Interviewer: What is the target, and where does the binder sit?

Designer: It is a DNA primase DnaG DnaB-binding domain-containing protein from Paracoccaceae. The site spans helices and loops, mixing arginines and lysines with nonpolar patches. All structures and changes in binding here are computed, not measured.

Interviewer: The target sequence is: MSTETDTTHDTTGREAVRELVLRPLAASGLQRTKGLTEAEHEAVLKRLADYLSYLSRPSLEALADQILASAGGPKRNQWPSELLVRQMAEALERRPFSEKPIVRSWLASVEGPRAEVAGYLVQLYRHLRQHQRPVLPYDLRQVQQQATDDRRRRRMIEERLRVEQASDEERRWLTSLIEDEALAREIVARGQITRERKAGEVAA

The starting 71-residue minibinder is: DEIDFSDLSSDQLEFLAMMLELLRYFKENGEDGEGEDGMSFDEQFEDMMVDFDDDEQEELRYYMRRLERLV

Predicted complex (target, then binder):
Amino acid sequence: MSTETDTTHDTTGREAVRELVLRPLAASGLQRTKGLTEAEHEAVLKRLADYLSYLSRPSLEALADQILASAGGPKRNQWPSELLVRQMAEALERRPFSEKPIVRSWLASVEGPRAEVAGYLVQLYRHLRQHQRPVLPYDLRQVQQQATDDRRRRRMIEERLRVEQASDEERRWLTSLIEDEALAREIVARGQITRERKAGEVAA
Amino acid sequence: DEIDFSDLSSDQLEFLAMMLELLRYFKENGEDGEGEDGMSFDEQFEDMMVDFDDDEQEELRYYMRRLERLV
């Protein structure tokens, strides 16, 4: 199962936010949130472009309408708070677990590549998604044991697939594992890119 | 004793909650992590902020520093 995911897909997400939310609201005369400097507001818009990229195009259109309807200030032309916009977005579509800060921050840290090299990345991702808590040493040992168990089960299911004897449940389990692994690897890769960019900025 | 977090985004609050739980672990278990990676809590906090922008990181540092004094 190949995906057409590339820079175009990534650009489409953030580009869709710019096209359907940011540019139309600017064209409607929406101005920075009262109490923010220009730089602070630009940082908010940058974060929102990233945050909102999971929304479908119809939801982005609906969000733009809701933001405009919620505009503040005496002229009703100031952006609502970042928190309110994020809440509006989540009301339109549930945010995927891969975008939750606990999952993103942990996997974007050195813990992500460590888990990838050691072979427990998908189990770490699933643990973070399910529990939404830091991974303490006891939890890590359990994650690593689960990875060992999952490797055995995967080998068995792949053999059963080869001879066309895998059940529907076994197929779904394997497909889910592969999909979760891809999501986790994407987070790790984004973290590595960001870490490299920041290292270049400090050296400069 | 109470710290007002109303200026922080939902993502920043969730991140701080996670880091506060980790801070308690470090405080209760001392530096149990030596030999594994050698990271202090402060180093781990900095490493985990990589996905936030510079302004968000500076806000998180401000609030985390205050939380560290309370724990």
């Amino acid at each position: 199962m190949s995906t057409e995911t590339d820079t175009t897909h990534d650009t489409t997400g953030r580009e869709a936010v710019r096209e359907l939310v940011l540019r139309p609201l600017a064209a409607s005369g929406l101005q920075r949130t009262k109490g923010l400097t220009e730089a602070e507001h630009e940082a908010v818009l940058k974060r929102l472009a990233d945050y909102l990229s999971y929304l479908s195009r119809p939801s982005l259109e609906a969000l733009a309408d809701q933001i405009l309807a919620s505009a503040g200030g005496p002229k009703r032309n100031q952006w609502p708070s970042e928190l309110l916009v994020r809440q509006m977005a989540e009301a339109l579509e549930r945010r995927p677990f891969s975008e939750k800060p606990i999952v993103r921050s942990w996997l974007a840290s050195v813990e992500g590549p460590r888990a990838e090299v050691a072979g427990y990345l998908v189990q770490l991702y699933r643990h973070l998604r399910q529990h939404q808590r830091p991974v303490l040493p006891y939890d890590l040992r359990q994650v690593q044991q689960q990875a060992t168990d999952d490797r055995r089960r995967r080998r068995m299911i792949e053999e059963r697939l080869r001879v066309e004897q895998a059940s529907d449940e076994e197929r779904r389990w394997l497909t889910s594992l592969i999909e979760d692994e891809a999501l986790a690897r994407e987070i790790v890769a984004r973290g590595q890119i960001t870490r490299e960019r920041k290292a270049g900025e400090v050296a400069a | 004793d109470e710290i007002d977090f109303s200026d922080l985004s939902s993502d920043q609050l969730e991140f701080l909650a996670m880091m506060l739980e980790l801070l308690r672990y470090f405080k209760e278990n001392g530096e149990d992590g030596e030999g594994e990676d050698g990271m202090s809590f402060d180093e781990q906090f900095e490493d985990m902020m990589v996905d936030f922008d510079d302004d968000e990181q500076e806000e998180l540092r401000y609030y985390m520093r205050r939380l560290e004094r309370l724990v």

What happens with the binder swaps D11→W + L22→V + M48→Q + Q57→Y?

Designer: Computed binding goes down sharply. Originally, D11 forms salt bridges with target R86, R95 and R104, L22 rests on target P134, and M48 lies against target W106 and S109. The variant cannot be placed reliably, so its contacts offer no explanation.

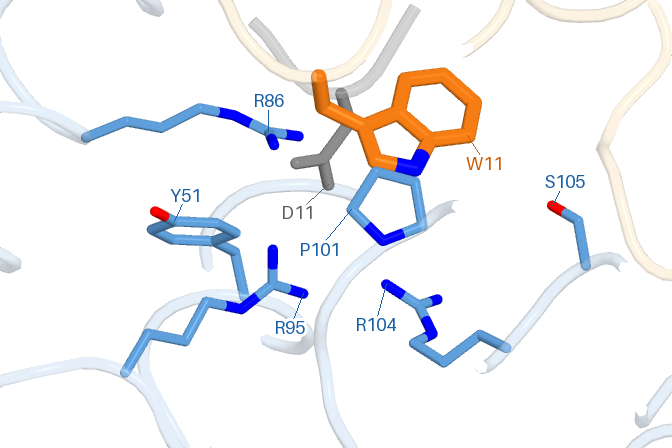
D11→W is overlaid on the earlier pose near target R86, R95 and R104, with the old side chain gray, the new orange and target residues blue. In every panel, a dashed line is a polar contact in that particular model; the text goes by what most predictions agree on, which may be fewer bonds.

Interviewer: What about E14→L + D47→E + M48→Q + E56→K?

Designer: They are predicted to be very damaging. In the baseline, our best design so far, E14 touches target P101 and D47 hydrogen-bonds to the backbone of target V110. This variant's position is also uncertain, and no swap can be singled out.

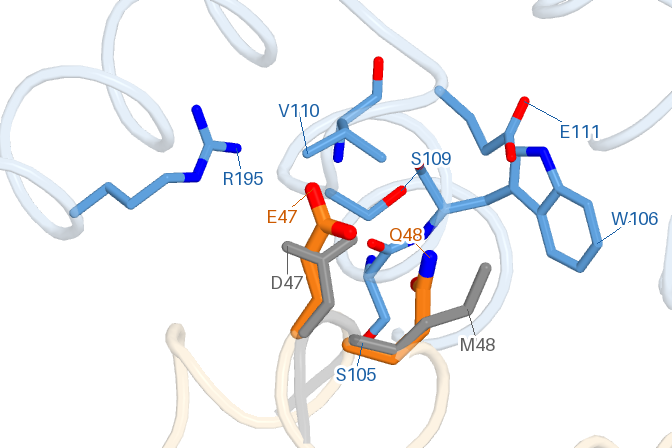
M48→Q + D47→E are overlaid on the earlier pose near target W106, S109 and V110.

Interviewer: And E14→K + D53→E?

Designer: The pair is predicted to impair binding severely. It reverses a charge beside target P101 and lengthens a loop residue that only grazes target K46. Lysine may suit this basic surface poorly, but no dependable structure supports that inference.

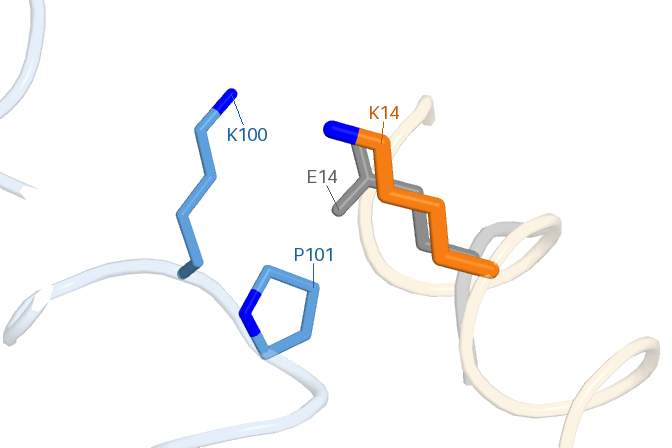
E14→K is overlaid on the earlier pose near target K100 and P101.

Interviewer: How does F15→V + E21→Q + M48→E + D55→E fare?

Designer: Computed binding falls steeply, so the starting design remains the baseline. There, F15 leans on target S105 and E21 pairs with target R133. The swaps remove that ring and that charge, but the modelled complex is too uncertain to reveal the cause.

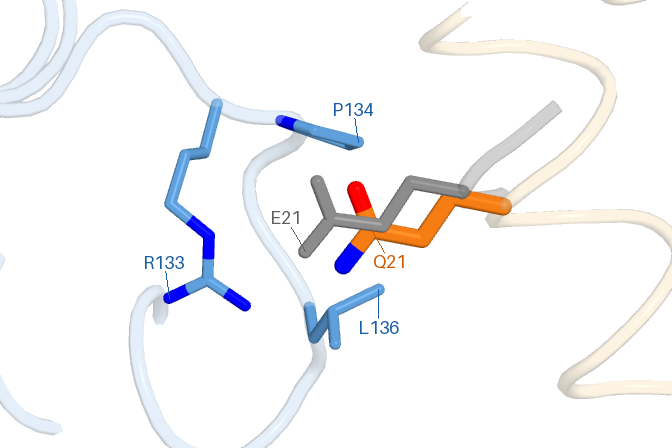
E21→Q is overlaid on the earlier pose near target R133, P134 and L136.

Interviewer: What does Q44→H do?

Designer: It is predicted to improve binding and joins the baseline. The glutamine, in helix 2, brushes target W106 and E111, while histidine only skims E111. Such faint contacts do not explain the gain.

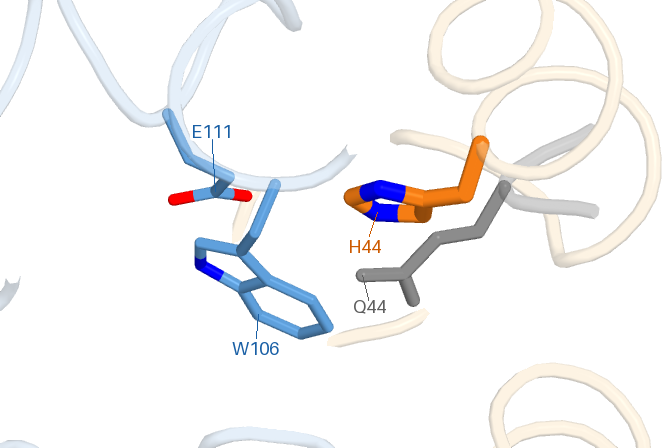
Q44→H is shown with target W106 and E111.

Interviewer: And M48→L, in the same helix?

Designer: Computed binding goes down. Methionine lies across target S105, W106 and S109, with a backbone hydrogen bond to S105. Leucine keeps only the W106 contact, and the binder shifts. A longer, flexible side chain probably follows this surface better.

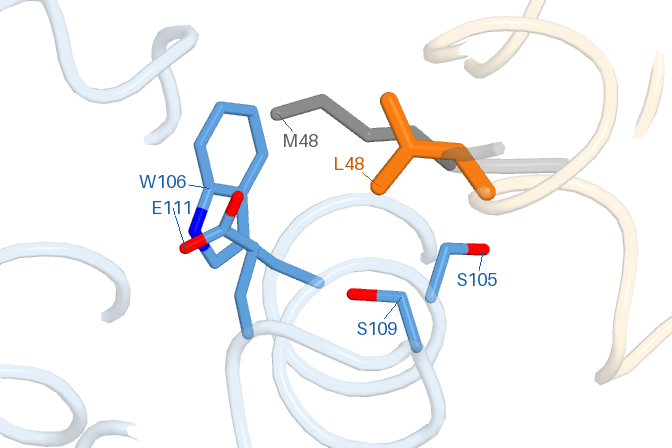
M48→L is shown with target S105, W106 and S109.

Interviewer: What comes of D7→N + E21→Y + D37→Y + Q57→Y?

Designer: The variant is predicted to impair binding. Y21 and Y37 settle against the target's R133–P137 stretch, but the salt bridges to target R133 and R114 disappear. Binder M18, M39 and M48 also lose packing, so the losses seem to outweigh the new aromatic contacts.

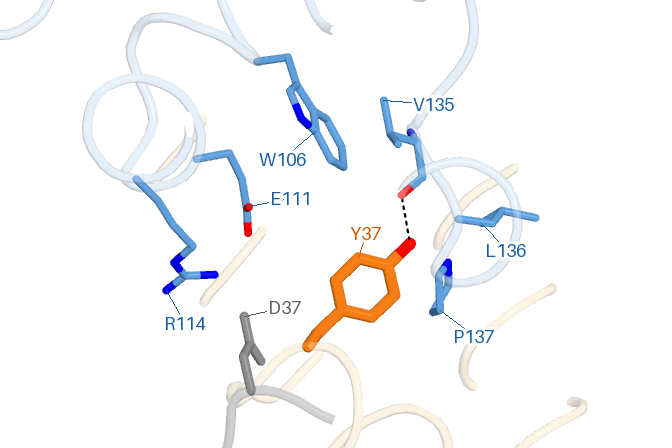
D37→Y is shown with target R114, V135 and P137.

Interviewer: How about E36→M + D37→S + D47→T + F52→W?

Designer: These are predicted to be advantageous, and all carry forward. As the binder shifts, M36 reaches target L136 as well as P137. D37 paired with target R114 but sat near the negative E111, whereas neutral serine hydrogen-bonds to both. T47 preserves the bond to the target's V110 backbone. W52 meets target P101 and hydrogen-bonds to S105, where phenylalanine made little contact. Any of these could contribute.

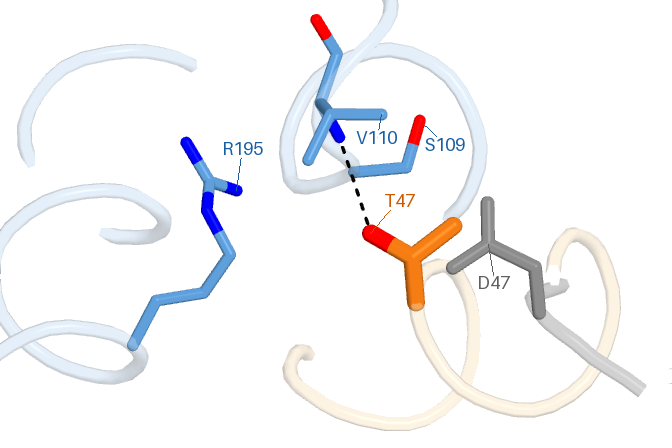
D47→T is shown with target S109, V110 and R195.

Interviewer: What follows from E14→K + T47→S?

Designer: Computed binding drops. E14 now forms a salt bridge with target K100, which lysine replaces with neighbouring positive charges. Serine retains threonine's contacts with target S109 and V110, so repulsion is a plausible cause, though not an isolated one.

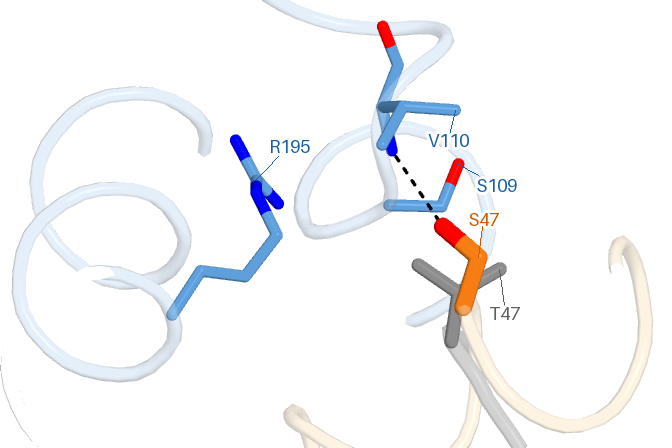
T47→S is shown with target S109, V110 and R195.

Interviewer: And V50→F + D51→P?

Designer: They are predicted to be highly damaging. The bulkier F50 trades target A108 for K198, and P51 forfeits the salt bridge to target R104. The binder moves, and T47 loses its bond to target V110. Proline, lacking a backbone NH, may also disturb helix 2.

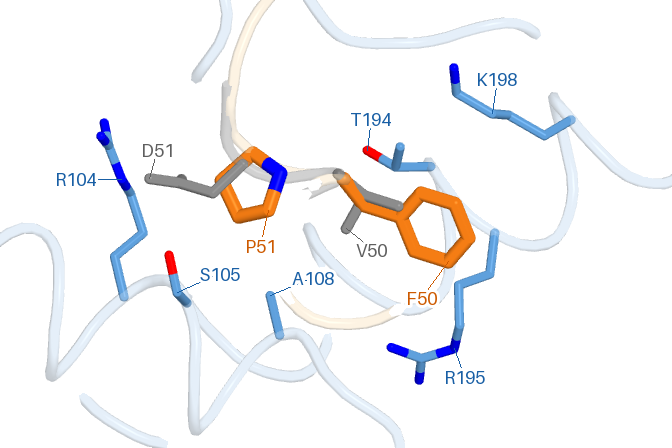
V50→F + D51→P are shown near target R104, A108 and K198, with the old binder overlaid on the new pose.

Interviewer: What about E14→Q + E21→Q + L22→I + D54→F?

Designer: Computed binding goes far down. Salt bridges to target K100, R133 and K198 vanish, while I22 still touches target P134. Removing several acids facing a basic surface is probably costly, though their shares cannot be separated.

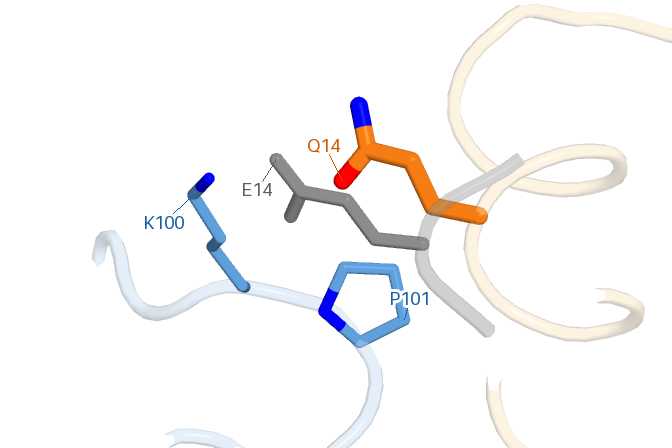
E14→Q is shown with target K100 and P101.

Interviewer: How does D11→R fare?

Designer: It is predicted to impair binding. Either residue touches target P101 from helix 1, but arginine brings positive charge close to target R104, which suggests repulsion.

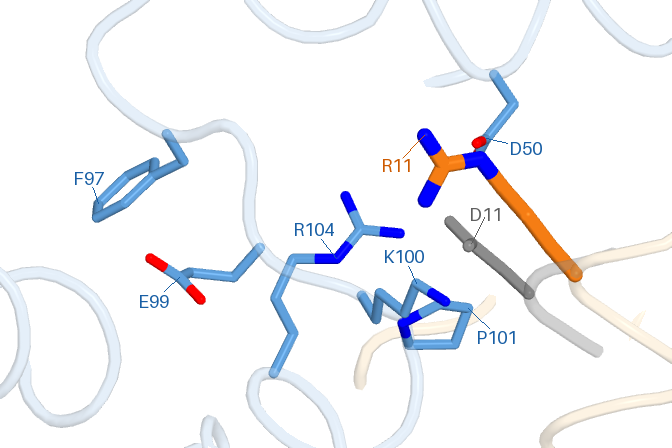
D11→R is shown with target P101 and R104.

Interviewer: And E14→A?

Designer: It is predicted to be tolerated, with binding about unchanged, and the baseline keeps E14. Alanine gives up the salt bridge to target K100 and merely grazes I102. That bridge appears dispensable, so any harm from lysine here more likely reflects the added positive charge.

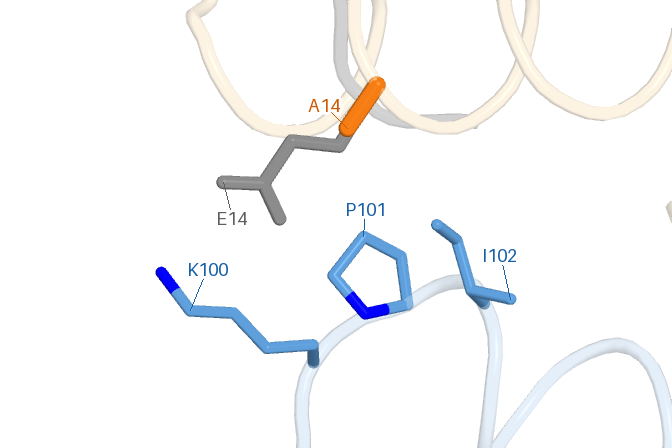
E14→A is shown with target K100, P101 and I102.

Interviewer: What happens with M18→F + M36→D + H44→Y + T47→A?

Designer: Computed binding falls heavily. F18 adds contact with target R133, and Y44 hydrogen-bonds to target E111. However, the binder shifts, D36 leaves target L136 and P137, A47 loses the bond to target V110, and S37 releases target E111 and R114. The new rings apparently cannot compensate.

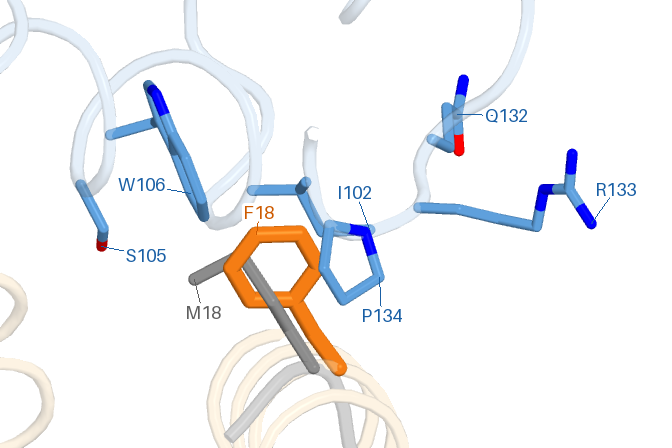
M18→F is shown with target I102, W106, R133 and P134.

Interviewer: And M18→Q + E56→D?

Designer: Computed binding goes up, making this variant the baseline. With the binder repositioned, Q18 keeps contact with target I102 and exchanges packing against W106 and P134 for a hydrogen bond to the target's Q132 backbone. In helix 3, where E56 had no lasting partner, D56 pairs with target R14 despite lying near target D50. Either new polar contact could account for the gain.

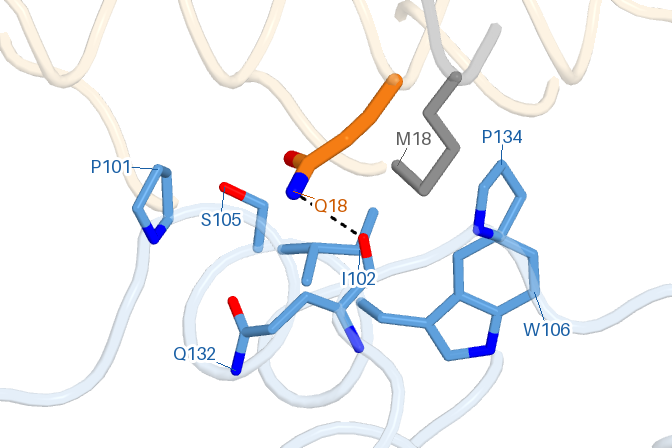
M18→Q is shown with target I102, W106, Q132 and P134.

Interviewer: What about L8→F + E21→A?

Designer: The pair is predicted to impair binding greatly. Loop position 8 has no stable target contact either way, while alanine loses glutamate's packing against target R133 and P134. T47 also loses its bond to target V110. Shortening residue 21 is the likelier cause, though F8 could act indirectly.

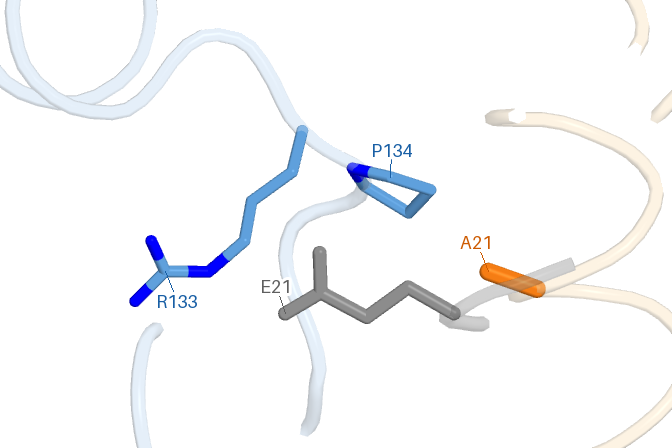
E21→A is shown with target R133 and P134.

Interviewer: Which design comes out best overall?

Designer: The one carrying M18→Q + E36→M + D37→S + Q44→H + D47→T + F52→W + E56→D. It is predicted to bind far better than the start, with a confidently modelled interface.

Its sequence is: DEIDFSDLSSDQLEFLAQMLELLRYFKENGEDGEGMSGMSFDEHFETMMVDWDDDDQEELRYYMRRLERLV

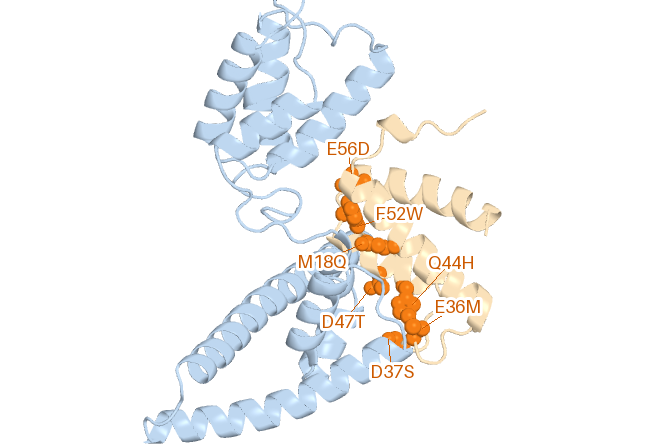
The final complex shows the target in pale blue and the binder in pale orange, with side chains that differ from the start as orange spheres.

Interviewer: What does this target want from a binder?

Designer: The predictions favor nonpolar packing interspersed with hydrogen bonds. Binder F15 and W52 set aromatic rings against target P101 and S105, flexible M48 covers target W106, and Y25 and M36 meet target L136 and P137. Neutral polar side chains suit binder positions 18, 37 and 47, bonding to the target's Q132 backbone, E111 and R114, and V110 backbone, respectively. Acids are favored at 21, 51 and 56, facing target R133, R104 and R14, and histidine at 44 for unclear reasons.

They disfavor arginine at 11 and leucine at 48. On the less certain evidence of combined swaps, they also favor avoiding lysine at 14, proline at 51, alanine at 21 or 47, and bulky rings that come at the expense of existing salt bridges and hydrogen bonds.